Q: What surface does this minibinder cover on its target, a phospholipase D-like domain-containing protein from Lachnospiraceae?

Target: MHNDKQTANAIYDGDNYAENYHKDLLDANKNIIISSPAISGTKVYELINLLKEKQLSGVQITIVTWAPDSYGFGDAAYWMQLHEEMRKAGFYIKTVEESCERFAVIDQEVVWYGNINLLAKDKVDDSIMRVLSKEIASELMEITFGDNG

Starting binder: MKELSELTPTELIELRFEKQMNFLEKRFDSSKSKKSKKALKELKEVLEELRHLFHSKFPGFVITKNKGGAFIEIR

Folding the sequences together gives this model.
Amino acid sequence: MHNDKQTANAIYDGDNYAENYHKDLLDANKNIIISSPAISGTKVYELINLLKEKQLSGVQITIVTWAPDSYGFGDAAYWMQLHEEMRKAGFYIKTVEESCERFAVIDQEVVWYGNINLLAKDKVDDSIMRVLSKEIASELMEITFGDNG
Amino acid sequence: MKELSELTPTELIELRFEKQMNFLEKRFDSSKSKKSKKALKELKEVLEELRHLFHSKFPGFVITKNKGGAFIEIR
């Protein structure tokens, strides 16, 4: 019997994470947080299209990434434009300036954490783990958003 | 020293565990935050349990092969 919601902890690489990652995204009912230091237009637009129905249904989607002048390469105007496209799609943007981790937290309980940029084309030989844990999800959110607010 | 194309599925999965563990350890060592270290320690503990279960071949595992190698789930 196939379970519509995955409960498994797992480890993946860049070649095999996407199917299960996308399933978790599409199963979201409350919120999605995606932290990715690298972003690309292709992956950003793919995410916007993938999550259009979820955003419209009220799932809060937050992207954590570099401030436009902090990517260390490219034109800040280009990064500003990608940020604006995500805002126009209804996503919230939180910017960071010193360190940007690679993770996703879905519905405050599903964690994807590793060395794969979730919003950019990445190397197939890197790894990412999936963990079902409200405790770890809460800790990552506190670290990212300044929990004591 | 083996080439990647010569590794068995088991060896490829073990390499994946090694890469993820090394990554978590590097992040732990570079982190100055107690909250970050706690989260990373907990992630390492989950990863170690997954690796232990992989080596024991418990019936709760699903081992799936694809073009990127095999992976494990616990249900």
């Amino acid at each position: 019997m196939h379970n519509d919601k995955q409960t498994a902890n797992a480890i993946y690489d860049g070649d095999n994470y996407a199917e299960n990652y996308h399933k978790d995204l599409l199963d979201a009912n409350k919120n999605i947080i995606i932290s990715s230091p690298a972003i690309s237009g292709t992956k950003v637009y793919e995410l916007i299209n993938l999550l259009k129905e979820k955003q419209l249904s009220g799932v809060q989607i937050t992207i954590v990434t570099w401030a436009p002048d902090s990517y260390g390469f490219g034109d800040a105007a280009y990064w500003m434009q990608l940020h604006e496209e995500m805002r126009k799609a209804g996503f919230y943007i939180k910017t960071v300036e010193e360190s940007c981790e690679r993770f996703a937290v879905i519905d405050q309980e599903v964690v994807w954490y590793g060395n794969i940029n979730l919003l950019a084309k990445d190397k197939v030989d890197d790894s990412i783990m999936r963990v079902l844990s409200k405790e770890i999800a809460s800790e990552l959110m506190e670290i990212t958003f300044g929990d004591n607010g | 020293m083996k080439e990647l194309s010569e590794l068995t599925p088991t060896e490829l999965i073990e390499l994946r565990f090694e890469k993820q563990m090394n990554f978590l350890e590097k992040r732990f060592d570079s982190s100055k935050s107690k909250k970050s270290k706690k989260a990373l320690k907990e992630l390492k503990e989950v990863l170690e349990e997954l690796r232990h279960l992989f080596h024991s071949k418990f019936p709760g595992f699903v081992i799936t092969k694809n073009k990127g190698g095999a992976f494990i789930e616990i249900r």

A: Two binder helices lie across target strands carrying I11, Y113 and M129, and a helix carrying I136, E139 and I143. The target's acidic D13, E101 and D125 border the patch. All structures and binding effects here are computed, not measured.

Q: The binder's E42, in helix 2, touches target I136 and sits near the like-charged E139. What does E42Y do?

A: It is strongly disfavored by the calculation. Tyrosine lies against target E135, I136 and E139 and removes the repulsion, so the contacts don't explain the loss.

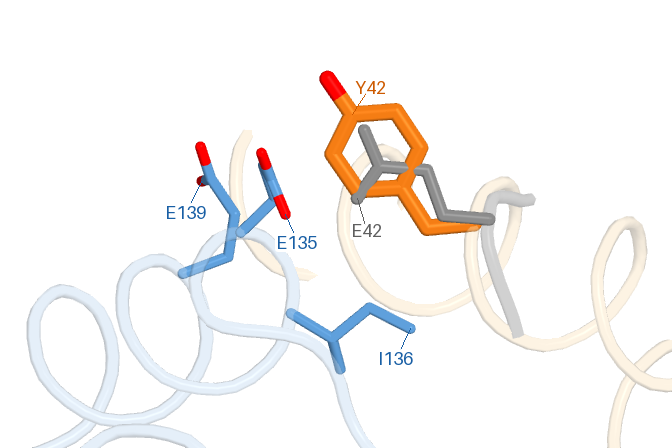
E42Y beside target E135, I136 and E139, with the old side chain gray, the new one orange and target residues blue. In every panel, a dashed line is a polar contact in that particular model; the text goes by what most predictions agree on, which may be fewer bonds.

Q: What about R16E+F17M+N66S+F71W? In helix 1, R16 covers target I11, Y12 and D13, salt-bridging the last, and F17 touches I11. Loop residue N66 meets target N16, and strand residue F71 meets Y12 and N16.

A: This design is predicted to impair binding severely, and no reliable pose emerges. Glutamate facing D13 could repel it, though four swaps share the blame.

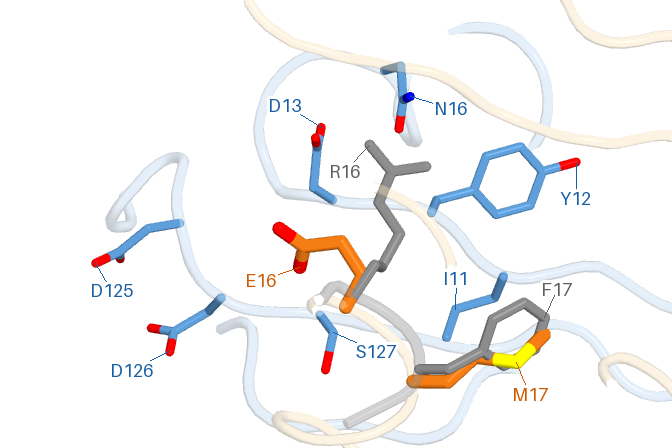
R16E and F17M overlaid on the earlier pose, near target I11, D13 and D125.

Q: Q20, in helix 1, touches target I11, S127 and M129, and hydrogen-bonds to S127 and the Y113 backbone. And Q20M?

A: Predicted affinity is about unchanged. Methionine adds contact with target G114 and I128, perhaps offsetting the lost hydrogen bonds and the binder's lost F23 contact with Y113. Q20 stays.

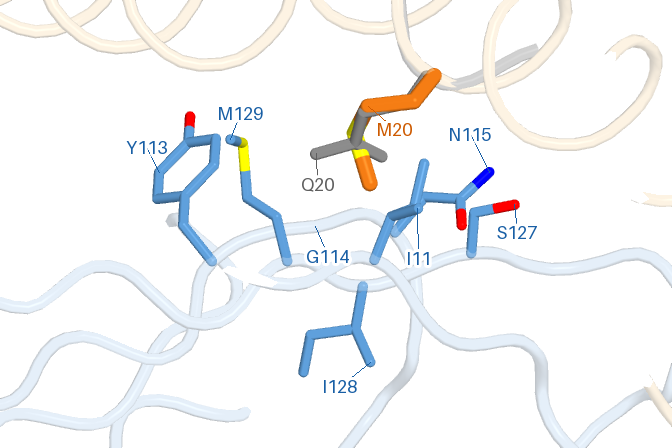
Q20M among target I11, Y113, S127 and M129.

Q: L50, in helix 2, rests on target N9 and A10. How does L50H fare?

A: It is expected to reduce affinity sharply, leaving the binder's placement uncertain. A rigid, polar ring may fit poorly where leucine sat.

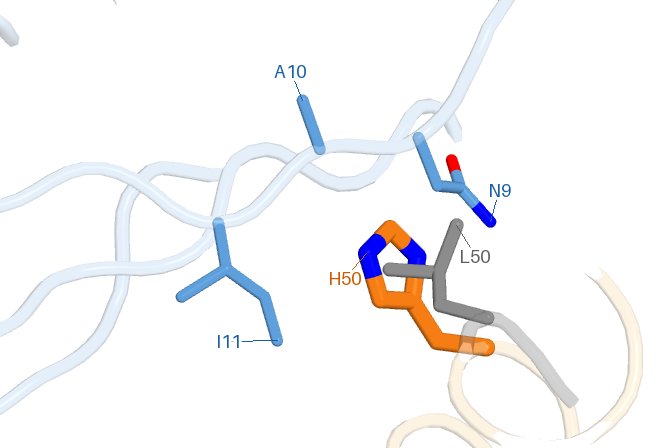
L50H beside target N9, A10 and I11.

Q: Take R16I+K35Y+E42F+I72N. Besides the R16 and E42 contacts, K35 in helix 2 touches target I143, and strand residue I72 grazes N9, A10 and I11.

A: The calculation strongly disfavors it and finds no dependable pose. Losing the D13 salt bridge or placing another ring at binder position 42 might contribute.

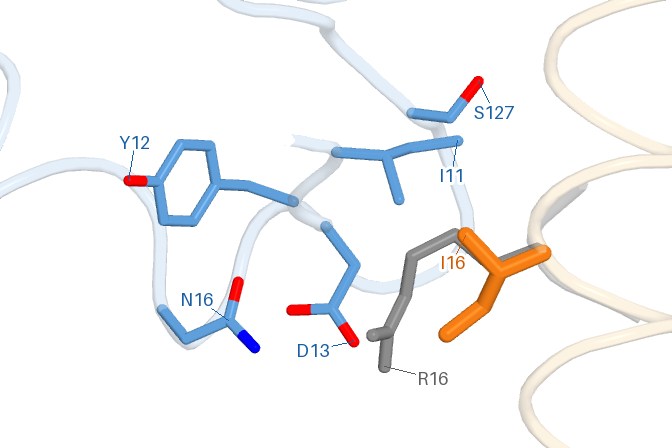
R16I overlaid on the earlier pose, near target I11, Y12 and D13.

Q: And R27K+K38R+L40D+G69H? R27 and K38 form salt bridges with target E101 and E139 respectively, L40 rests on Y113, and G69 brushes N16.

A: Binding is predicted to be greatly impaired. The binder sits differently, with K27 on target I143 and the other three without lasting contact. Aspartate probably suits the Y113 surface poorly, but its effect isn't isolated.

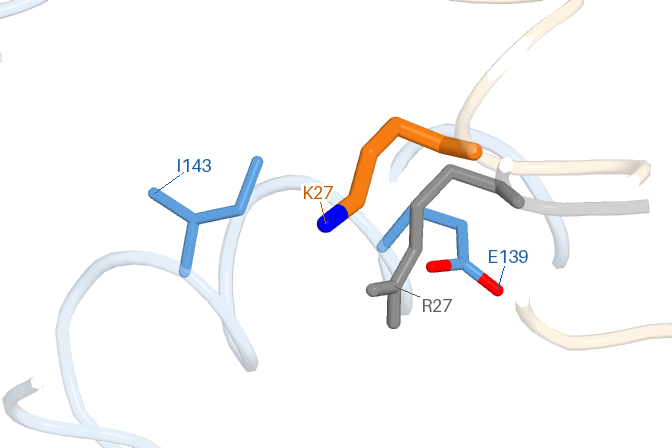
R27K near target E139 and I143, with the old binder overlaid on the new pose.

Q: What of K19Q+F23T+R27Y+K35H? K19 bonds to the side chain and backbone of target D125, F23 covers Y113, G114 and N115, R27 pairs with E101, and K35 touches I143.

A: It is expected to reduce affinity. In an altered pose, Y27 lies on target E101, L140 and I143, Q19 loses steady contact, and T23 and H35 only skim the surface. Giving up two salt bridges and the phenylalanine ring is a plausible cause.

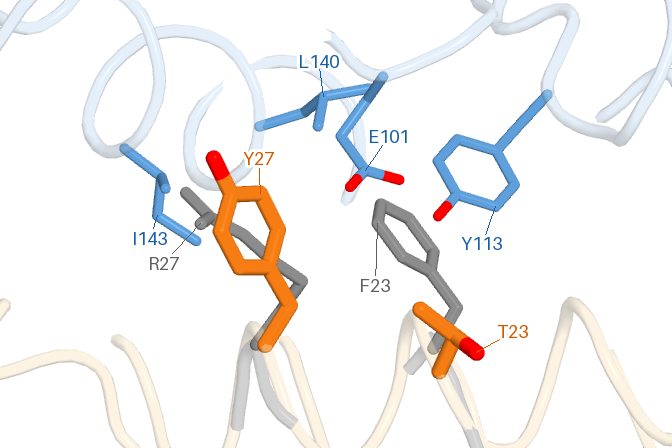
R27Y and F23T near target E101, Y113, L140 and I143, with the old binder overlaid on the new pose.

Q: How about R16H+L24F+K35E+L50Y? The old residues touch target D13, Y113, I143 and N9 respectively, among others.

A: It is heavily disfavored by the calculation, with no trustworthy pose. Three new rings and an added negative charge near an acidic helix leave several possible causes.

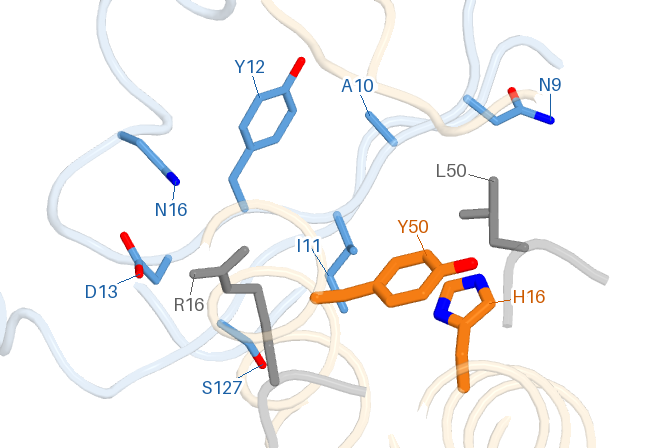
R16H and L50Y overlaid on the earlier pose, near target N9, I11 and D13.

Q: What does R16V do alone, replacing the arginine that spans target I11, Y12 and D13?

A: This single swap is predicted to impair binding drastically, and the pose becomes uncertain. Valine is short and cannot bond to D13, suggesting that reach and a polar tip matter.

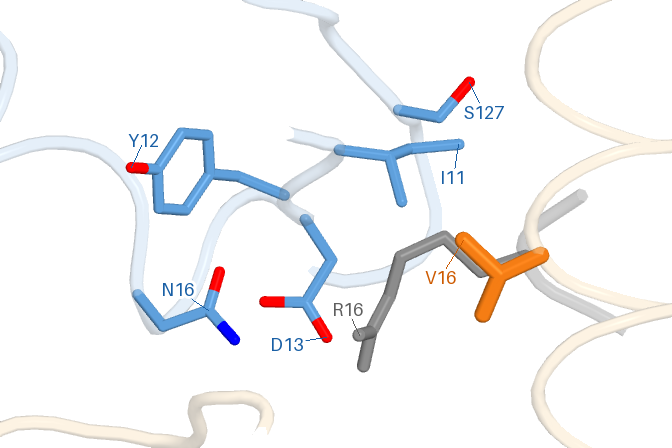
R16V overlaid on the earlier pose, near target I11, Y12 and D13.

Q: Consider R16Y+Q20I+F23H+G68N. The first three positions face the target strands around I11, S127 and Y113, while G68 grazes D13 and D15.

A: A large reduction in affinity is expected, again without a settled pose. Changing three neighbors on one face of helix 1 may disturb its fit.

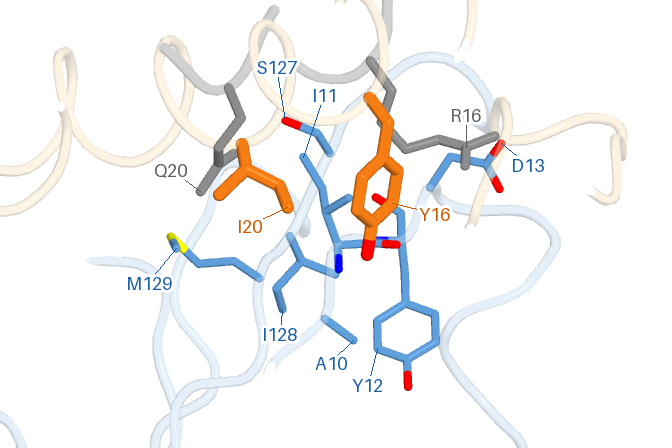
R16Y and Q20I overlaid on the earlier pose, near target I11, D13, S127 and M129.

Q: S36, in helix 2, only brushes target I143. What happens with S36L?

A: It is predicted to improve binding and becomes the running best. Leucine reaches target E101 and I143, probably burying surface that serine was too small to cover.

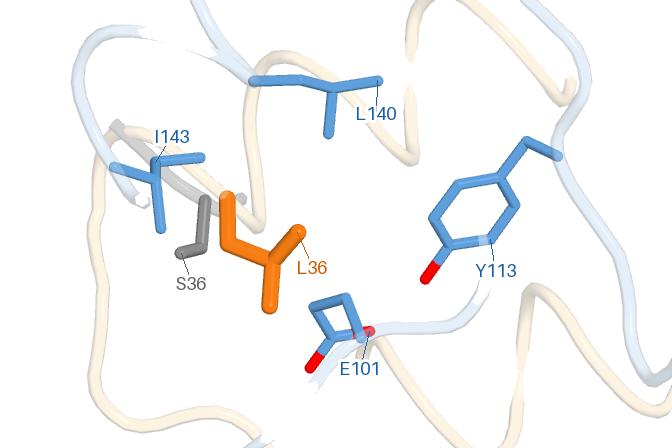
S36L among target E101, Y113, L140 and I143.

Q: With L36 in place, what about L47F? L47, in helix 2, rests on target M129.

A: The calculation disfavors it. Phenylalanine adds contact with target I11, but the binder's Q20 loses I128 and its L43 loses M129, suggesting that the ring crowds its neighbors.

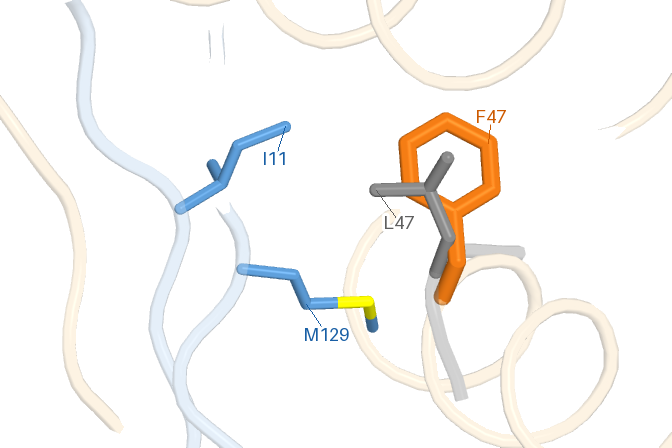
L47F beside target I11 and M129.

Q: And R16Y+Q20M+L50M+A70L? R16 pairs with target D13, Q20 bonds to Y113 and S127, L50 touches N9 and A10, and A70 grazes N16.

A: Little change in affinity is expected, so none is kept. Y16 still covers target I11, Y12 and D13, and hydrogen-bonds to D13 and N16, perhaps standing in for arginine in this combination. M20 lies on S127, I128 and M129, M50 adds I11, and L70's backbone bonds to N16.

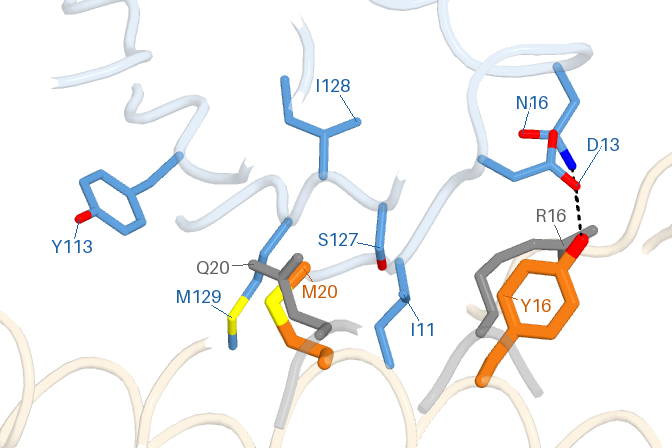
Q20M and R16Y near target I11, D13, N16, S127 and M129.

Q: What about F17L+A39Q+E49T+G69S? F17 touches target I11, A39 in helix 2 skims E139 and L140, G69 brushes N16, and E49 has no lasting contact.

A: It is predicted to impair binding greatly. Q39 bonds to the target's I136 backbone and touches L140 and I143, but L17 only grazes I11, and T49 and S69 add nothing. The pose shifts, and binder K19, K38 and V46 lose contacts, possibly because glutamine needs too much room.

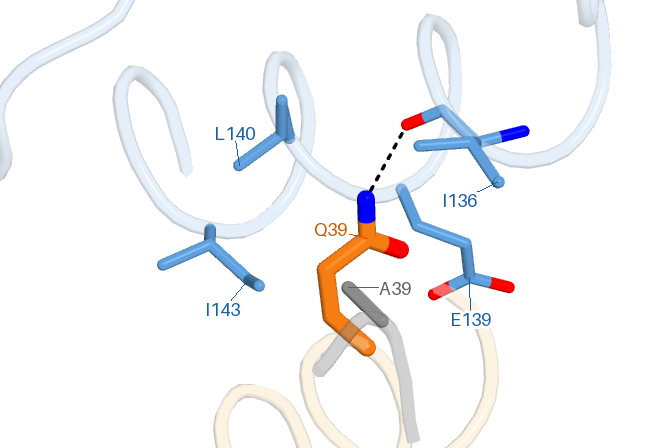
A39Q among target I136, E139, L140 and I143.

Q: How does K19R+A39V+E42K+G68K fare? K19 pairs with target D125, A39 skims E139 and L140, E42 touches I136 near E139, and G68 grazes D15.

A: It is expected to enhance affinity, and all four swaps join the running best. K42 forms salt bridges with target E135 and E139, while binder K38 loses its bridge to E139. V39 settles against E139 and L140, R19 keeps D125, and K68 has no steady partner. Turning repulsion into attraction likely helps, though no swap is isolated.

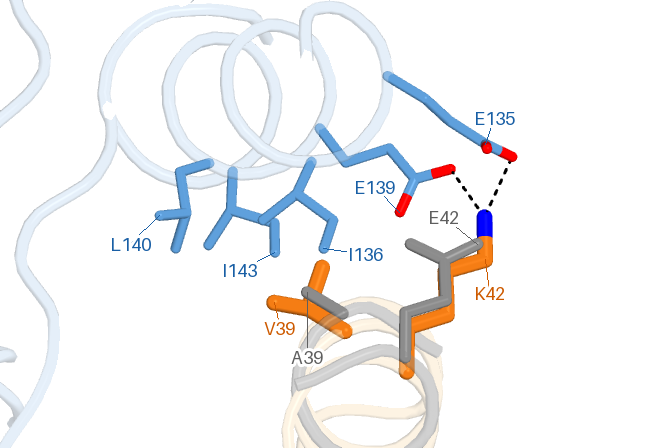
E42K and A39V against target E135, I136, E139, L140 and I143.

Q: On that design, what does L50M do where leucine meets target N9 and A10?

A: The calculation is essentially indifferent, so L50 stays. Methionine also reaches target I11, and binder I74 gains a backbone hydrogen bond with N9. A flexible, nonpolar chain seems acceptable here.

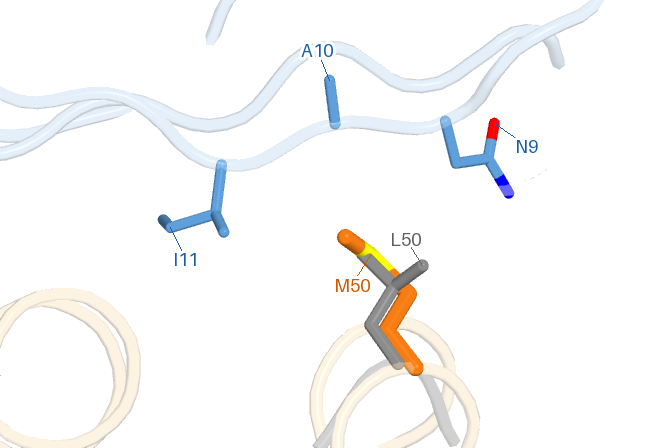
L50M beside target N9, A10 and I11.

Q: Which design is best overall?

A: The one carrying K19R+S36L+A39V+E42K+G68K, which is predicted to bind far better than the start, with a confidently modelled interface.

Its sequence: MKELSELTPTELIELRFERQMNFLEKRFDSSKSKKLKKVLKKLKEVLEELRHLFHSKFPGFVITKNKKGAFIEIR

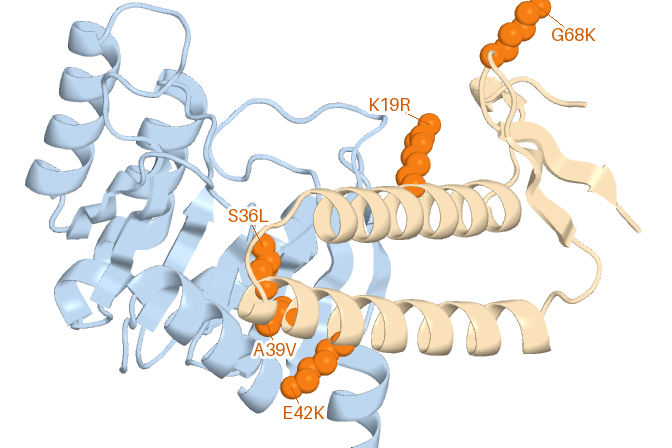
The whole final complex, with the target pale blue, the binder pale orange and the changed side chains as orange spheres.

Q: What does this target want from a binder?

A: The predictions favor a nonpolar center ringed by positive charge. The binder's F17, F23, L24, L40, L43, V46 and L47 cover the strands around target I11, Y113 and M129, with glutamine or methionine at 20 and leucine or methionine at 50. Leucine at 36 and, less certainly, valine at 39 extend that cover along the target helix.

At the rim, they favor binder R16 facing D13, lysine or arginine at 19 facing D125, R27 facing E101, and K42 facing E135 and E139. They argue against valine at 16, tyrosine at 42, phenylalanine at 47 and histidine at 50, and, from combined swaps only, against new acidic residues at the interface.